Fitting a helical minibinder to a YdhG-like domain

How does a helix settle onto a surface that is both charged and greasy? Our target, a YdhG-like domain-containing protein from a Dehalococcoidia bacterium, sets aromatic rings and methionine among arginines, lysines and polar loops. A binder must cover the nonpolar surface while offering partners to any polar groups it takes away from water.

The target sequence: MTGSARDNFLASIDPRFAPMVAEIDQAIRAAAPELESRVSYGMLTYTLGKDRRAWVCAIGTTKKAVCLRFLYGTYLGDPGKLLRPGTSTLSTIDYTLPEQVDAGVVAEYVREAVAHHAEFKARAG

The starting binder, 67 residues long: SRLRRLLRRLRRLRRRFRRAMRRVGDPDDEEVSDLAAEIFATEILIEEQKEEEEEEEEEEEEEEEEQ

Backbone model:
């Protein structure tokens, strides 16, 4: 089967998260249609072009949450105070309930991450 | 070096991932999922650092050849 990365990811997760993931995916694609996606490390990953090093964000799941992860999340403005920091540059928005998904907020974070990707990469290096 | 620090981080993350997986046996566990994401991120940063060091070596060789 030659399904899209989106469809493959949706088939791999707890189906109760599928509506949330679909809504977040739609918001990402609407905000930055130039992103390409693939499944890596159990996540639906979004890159600028085909270069895996240009990873911008990814959707993953846990038993309790849908996680929107940003590779360079430590550099985002985070006006909603939504990002949970990791051990490096990675930061995550956790969604435990469908009403927490706000397409406009997702779009705002994704647009910033895309617009400043080269700057953030330089700061990390 | 930055590359050595990133490689040490990757080894620590992989060890923590293995221990967490042995303990819970569930890739959807929050700790296991976070560790997988950190491993992926660290691998990306390592690839970037290797490319930067290769570029620096090429620039140094060009400078030496010009002298």
């Amino acid at each position: 089967m030659t399904g899209s990365a989106r469809d493959n990811f949706l088939a791999s997760i707890d189906p109760r998260f599928a509506p949330m993931v679909a809504e977040i995916d739609q918001a990402i694609r609407a905000a930055a249609p130039e992103l390409e996606s693939r499944v890596s490390y159990g996540m639906l990953t979004y890159t600028l072009g085909k270069d895996r090093r240009a990873w911008v964000c990814a959707i993953g799941t846990t038993k309790k949450a849908v996680c929107l992860r940003f590779l360079y999340g430590t550099y985002l403005g985070d006006p909603g105070k939504l990002l949970r920091p990791g051990t490096s540059t990675l930061s995550t928005i956790d969604y435990t309930l469908p009403e927490q998904v706000d397409a406009g907020v997702v779009a705002e974070y994704v647009r910033e991450a895309v617009a400043h990707h080269a700057e953030f990469k330089a700061r990390a290096g | 070096s930055r590359l050595r620090r990133l490689l040490r981080r990757l080894r620590r993350l992989r060890r923590r991932f293995r221990r967490a997986m042995r303990r819970v046996g569930d890739p959807d566990d929050e700790e296991v999922s976070d560790l997988a994401a950190e491993i992926f991120a660290t691998e990306i940063l390592i690839e970037e650092q290797k490319e930067e060091e290769e570029e620096e070596e090429e620039e140094e060789e060009e400078e030496e050849e010009e002298q």

Every structure here, and every verdict on whether a change strengthens, weakens or maintains binding, comes from computation, not measurement. The binder has an arginine-rich first helix, a loop, and an acidic second helix that makes most of the contacts. Each round changes the template, meaning the leading design at that point, and is compared with it.

1. E30→D is predicted to be neutral. Near the start of the second helix, the glutamate rests against target T62. The shorter aspartate hydrogen-bonds to that threonine and forms a salt bridge with target K64, but binder D28 loses side contacts with target T62 and K63. The gains and losses may cancel, and the template stays.

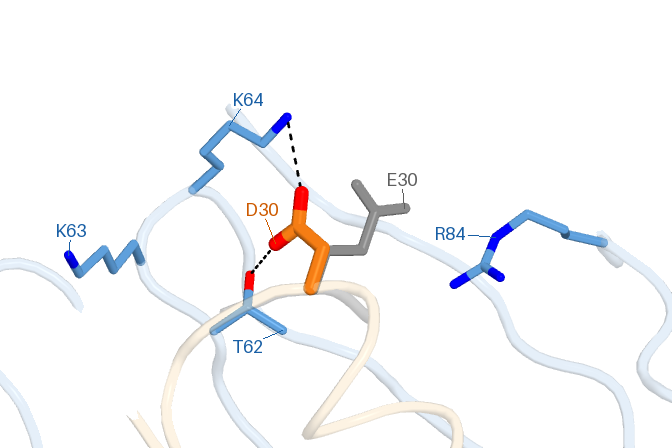
E30→D beside target T62, K63, K64 and R84, with the old side chain gray, the new one orange and target residues blue. Throughout, dashed lines are the polar contacts of just the one model drawn; the text follows the consensus of the predictions, so the two can differ.

2. A37→D is strongly disfavored by the calculation. This second-helix alanine lies against target M43 and R69. With aspartate, the binder docks differently, and the residue meets target R38, R52 and W55 instead. Burying a charge beside methionine is plausibly too costly, even with an arginine nearby.

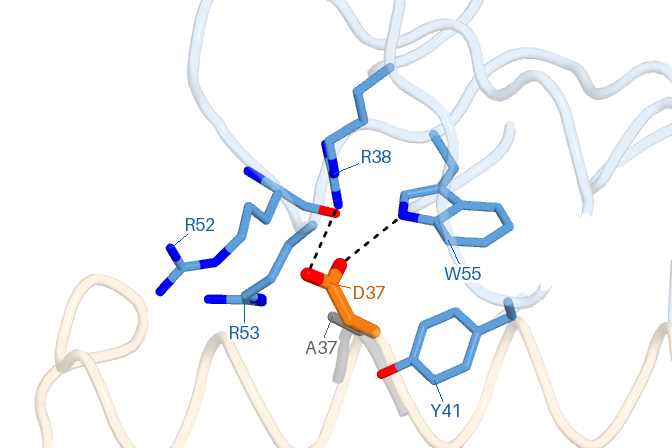
A37→D with target R38, Y41, R52, R53 and W55, the old binder overlaid on the new pose.

3. Together, E30→A, A37→V, E38→R and I44→V underperform badly in silico. The binder shifts: its residue 37 moves to target R53 and W55, and its residue 44 to target M43, R69 and L90. Alanine 30 finds no lasting partner, and arginine 38 lacks the glutamate's hydrogen bonds to target T87. We cannot single out one cause.

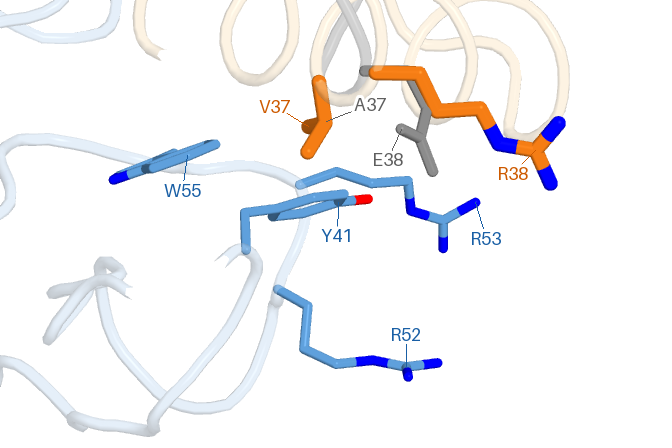
A37→V and E38→R with target Y41, R52, R53 and W55, the old binder overlaid on the new pose.

4. The set E30→D, S33→L, F40→W and E48→D is far inferior by the score. Tryptophan keeps most of the phenylalanine's neighbors and reaches target A58. However, leucine gives up the serine's hydrogen bond to target R69, aspartate 48 loses the salt bridge to target K121, and the binder's loop loosens from target K63. E30→D is harmless alone, so suspicion falls on the others or their combination.

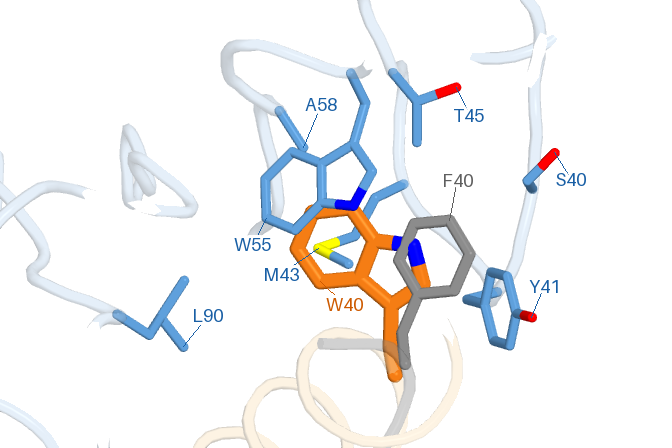
F40→W among target S40, Y41, M43, T45, W55, A58 and L90.

5. E38→Q is computed to be highly unfavorable. The glutamate, in the second helix, lies along target G86, T87 and L90 and hydrogen-bonds to T87, including its backbone. Glutamine keeps the hydrogen bonding but loses the G86 and L90 contacts. Since the shapes are so similar, I infer that the charge matters: a carboxylate is the stronger acceptor.

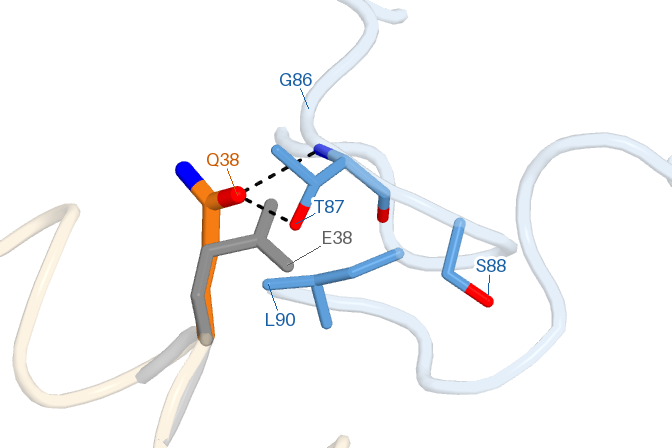
E38→Q beside target G86, T87, S88 and L90.

6. E38→V is disfavored by the calculation. Valine's side chain cannot hydrogen-bond, and it only grazes target T87 and L90. This again suggests a preference for an acid, though the contacts do not explain why valine costs less than glutamine.

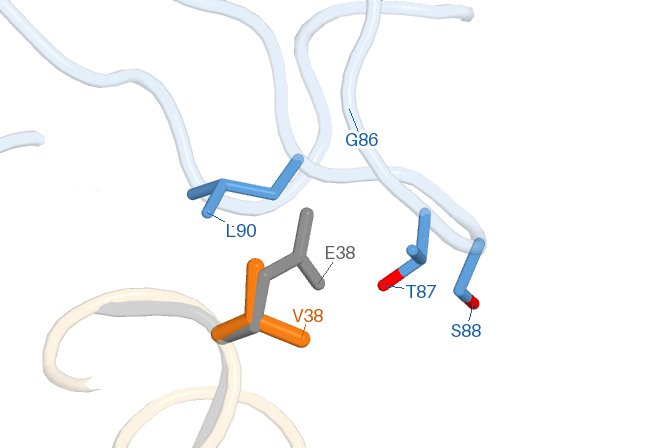
E38→V beside target G86, T87, S88 and L90.

7. D34→W is predicted to be severely deleterious. One helical turn before position 38, the aspartate forms salt bridges with target R69 and R84. Tryptophan exchanges these for contact with target G86, probably a poor trade because it leaves the arginines without their shared counter-charge.

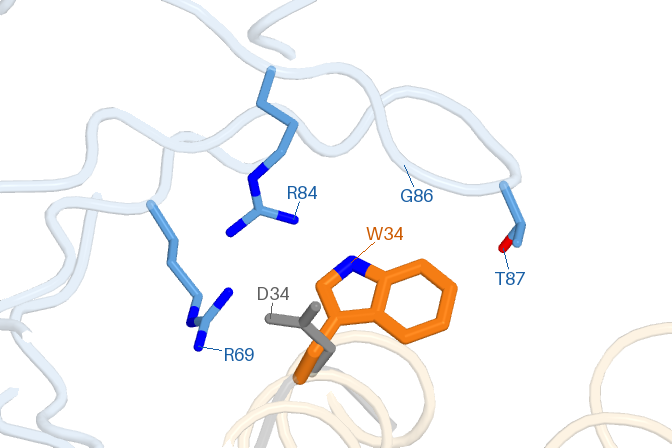
D34→W with target R69, R84, G86 and T87.

8. With D26→W, the design is about level by the score. This loop aspartate is ion-paired with target K63, whereas tryptophan simply leans on the lysine. Not every salt bridge counts equally, and water may weaken this one. The template is unchanged.

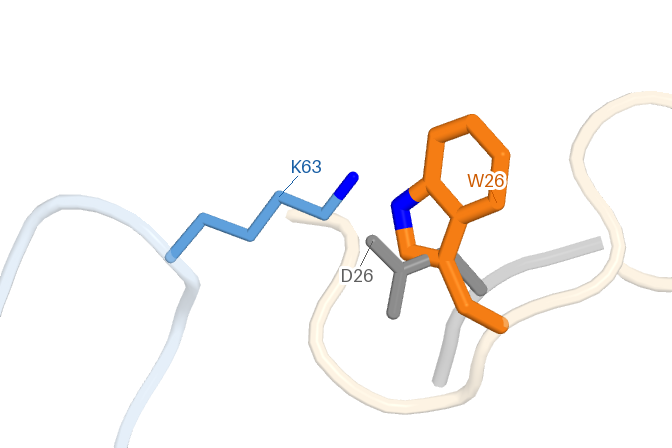
D26→W next to target K63.

9. Combining D34→N, E38→Q, F40→A and A41→L is heavily disfavored by the calculation. The binder repositions, and neither amide holds a contact. Alanine 40 ends up at target L71, and leucine 41 at target Y41 rather than W55. Neutralizing both acids while removing a ring could explain this, but the effects are entangled.

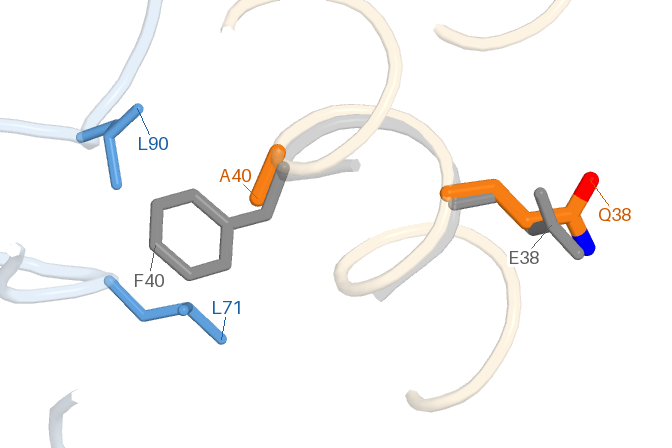
F40→A and E38→Q with target L71 and L90, the old binder overlaid on the new pose.

10. A37→W underperforms in silico. Tryptophan retains the alanine's contacts with target M43 and R69 and adds W55 and A58. Meanwhile, binder F40 loses target S40 and T45, and binder I39 loses target Y41. The large ring seems to crowd its neighbors, so this position appears to dislike bulk as well as charge.

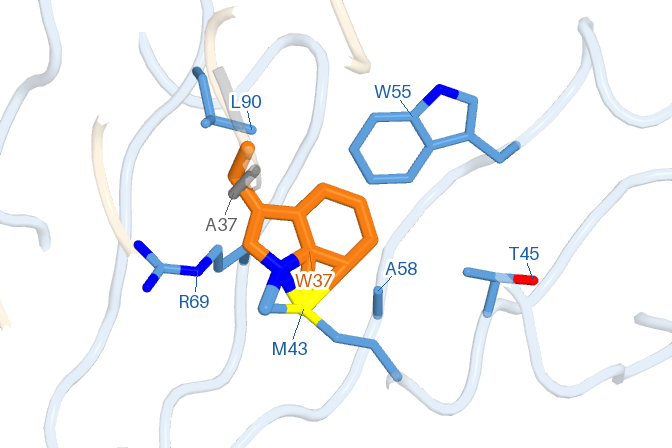
A37→W among target M43, T45, W55, A58, R69 and L90.

11. A36→K is predicted to be beneficial. The second-helix alanine scarcely reaches target Y41, whereas lysine lies against it, and binder I39 relinquishes its own contact there. Lysine's long methylene chain may cover the ring while its charge stays in water. This design becomes the template.

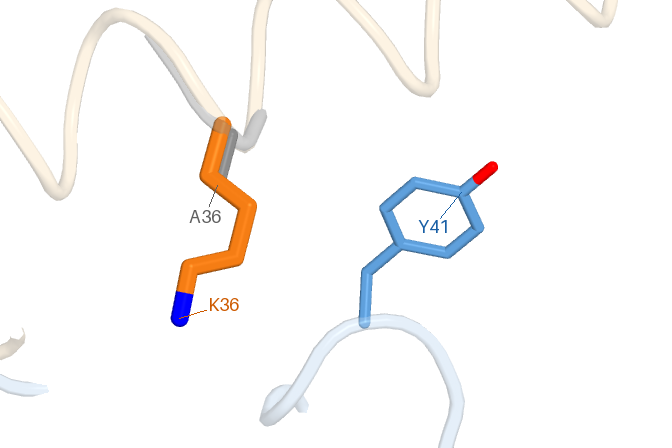
A36→K beside target Y41.

12. E43→P is computed to be very unfavorable. The glutamate hydrogen-bonds to target Y41; proline makes no persistent contact, and neighboring binder I44 slips from target R52 toward W55. Proline also lacks the backbone NH that a helix needs, so distortion may matter as much as the lost bond.

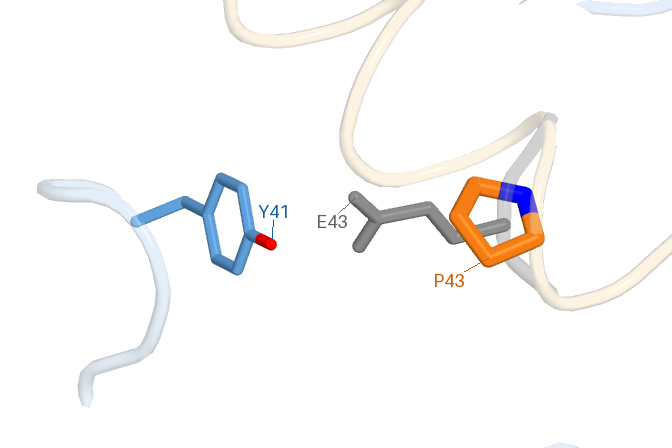
E43→P beside target Y41.

13. R2→N, D28→N, D34→Y and A41→V are jointly inferior by the score. Asparagine 2 lets go of the target's terminal A124 and G125, while asparagine 28 keeps its backbone bond to target K63. Valine extends from target W55 to L71 and L90. Tyrosine hydrogen-bonds to target T87 but abandons the arginine salt bridges, a likely contributor given round 7, though not isolated here.

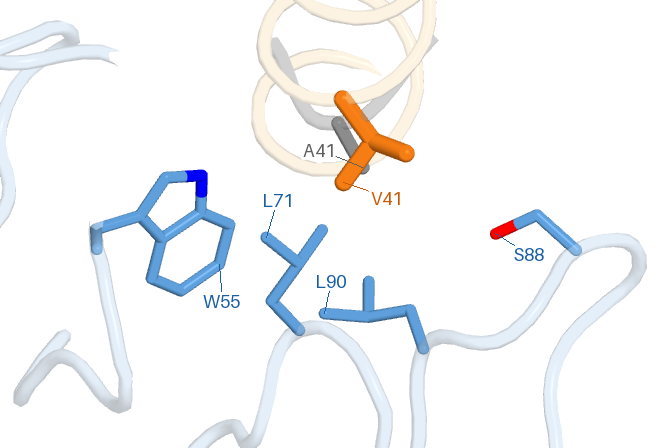
A41→V with target W55, L71, S88 and L90.

14. E30→P makes little difference in the calculation. The glutamate only brushes target T62 in this template, while proline nestles against target T62, K63 and K64. A helix's first turn needs no backbone NH for its own hydrogen bonds, which probably explains the tolerance. The change is not kept from this round.

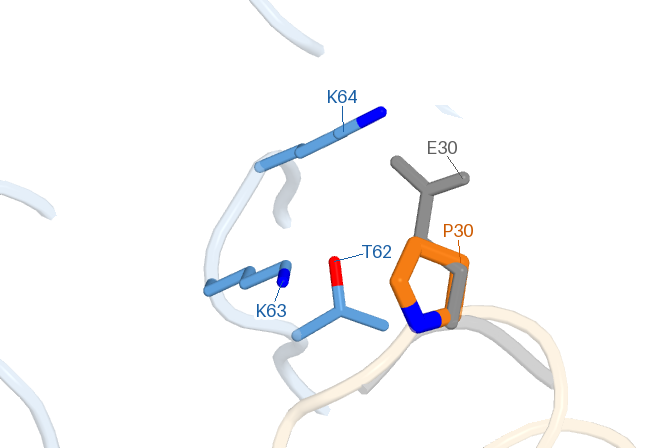
E30→P with target T62, K63 and K64.

15. D28→N is computed to be neutral, leaving the template as it is. Both loop residues touch target T62 and K63 and share a backbone-to-backbone hydrogen bond with K63. That bond needs no side-chain charge, consistent with the result.

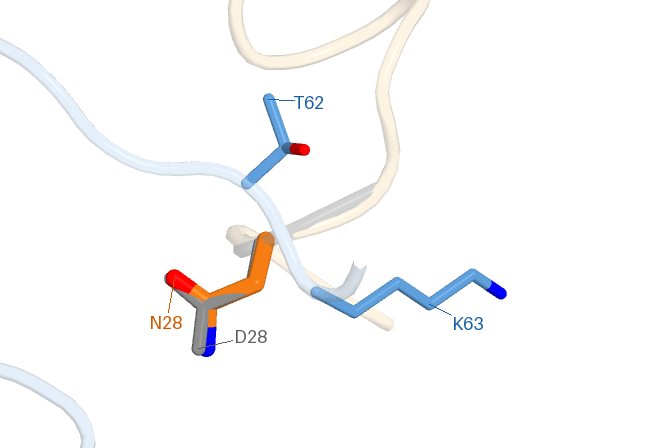
D28→N with target T62 and K63.

16. R16→N performs on a par with the template in silico, and is not adopted. The first-helix arginine just skims target T87, and asparagine has no stable contact. There was apparently little to lose.

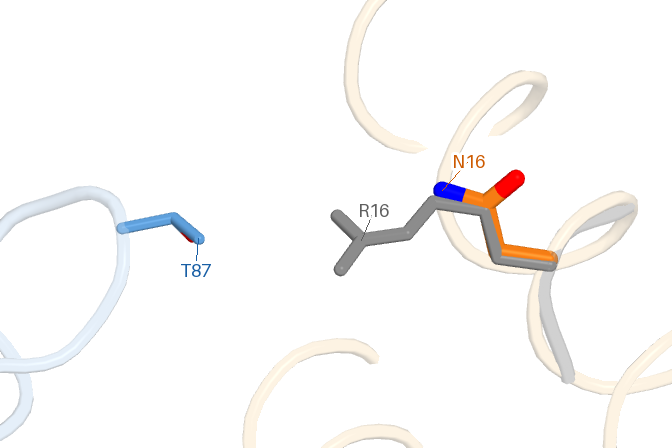
R16→N near target T87.

17. F40→L is predicted to be neutral. The phenylalanine spans target S40, Y41, M43, T45 and W55. Leucine keeps only Y41 and W55, and binder K36 loses its Y41 contact. Hydrophobic contact with the target's rings may be enough, without an aromatic partner. The template retains phenylalanine.

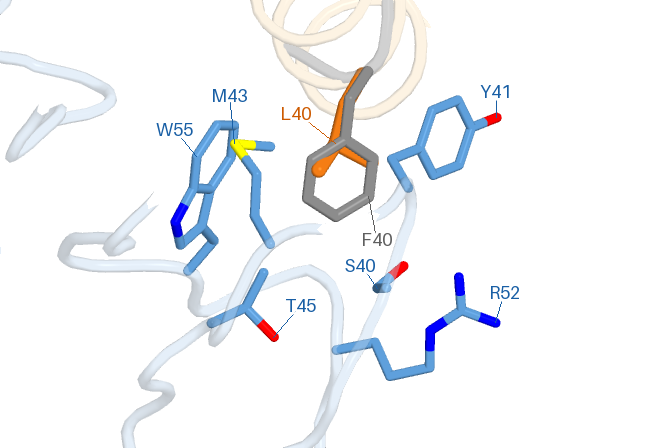
F40→L among target S40, Y41, M43, T45, R52 and W55.

18. The combination E30→P, S33→V, E38→D and E48→L outperforms the template in silico. Proline fits against target T62, K63 and K64, and valine firms up a faint contact with T62. Aspartate 38 preserves the charge and the hydrogen bond to target T87's backbone. Leucine stays against target R53 and K121, presumably along their hydrocarbon stems, without the K121 salt bridge. Elsewhere, binder R9 and L13 reach target S88 and T87 respectively, and binder D29 pairs with target K63, while the second helix sheds contacts with target M43, T45 and R52. Proline alone is neutral, and no single change can take the credit. All four enter the template.

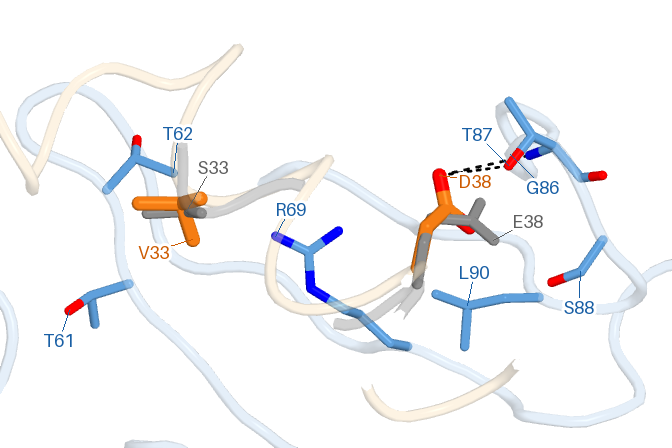
E38→D and S33→V with target T61, T62, R69, G86, T87, S88 and L90.

19. D29→H, A37→F, I44→E and L48→W are strongly disfavored as a group. In the template, binder D29 pairs with target K63, A37 meets target R69, and I44 and L48 lie against target R53. The variant cannot be placed reliably, so its contacts are unknown. Bulk at position 37 is a suspect after round 10, but only a suspect.

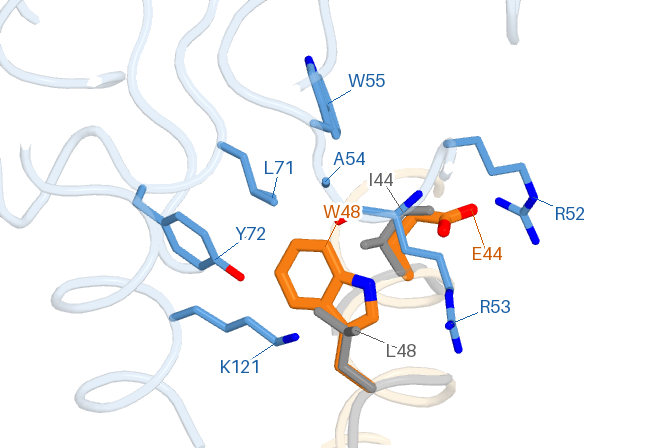
L48→W and I44→E with target R52, R53, A54, W55, L71, Y72 and K121, the variant overlaid on the earlier design's pose.

The best design overall is the round 18 template, carrying E30→P, S33→V, A36→K, E38→D and E48→L. It is far superior to the start by the score, and its interface is predicted with confidence.

The final sequence: SRLRRLLRRLRRLRRRFRRAMRRVGDPDDPEVVDLKADIFATEILIELQKEEEEEEEEEEEEEEEEQ

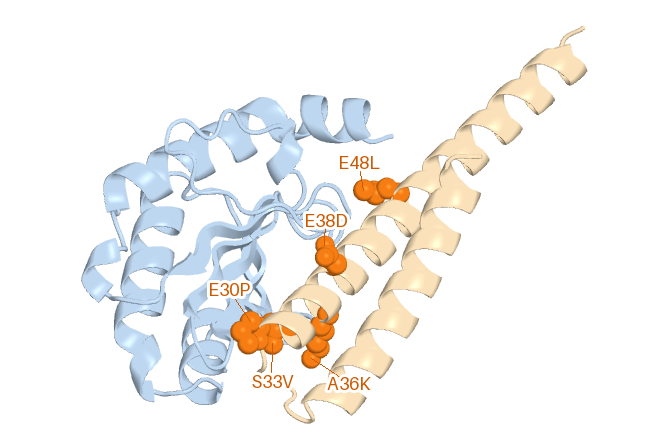
The final complex, with the target pale blue, the binder pale orange and side chains that differ from the start as orange spheres.

So what does this target want? The predictions favor a second helix anchored by acids: aspartate at binder position 34, between target R69 and R84, and a carboxylate at 38, facing the backbone of target T87. They favor small, uncharged alanine at 37, phenylalanine or leucine at 40 against target Y41 and W55, and lysine at 36 with glutamate at 43 attending that same tyrosine. Proline 30, valine 33 and leucine 48 are supported as a package with aspartate 38. Binder positions 16, 26, 28 and 30 tolerate the substitutions tried singly. The calculations advise against removing either anchoring charge, putting an acid or a large ring at 37, and placing proline in the body of the binding helix.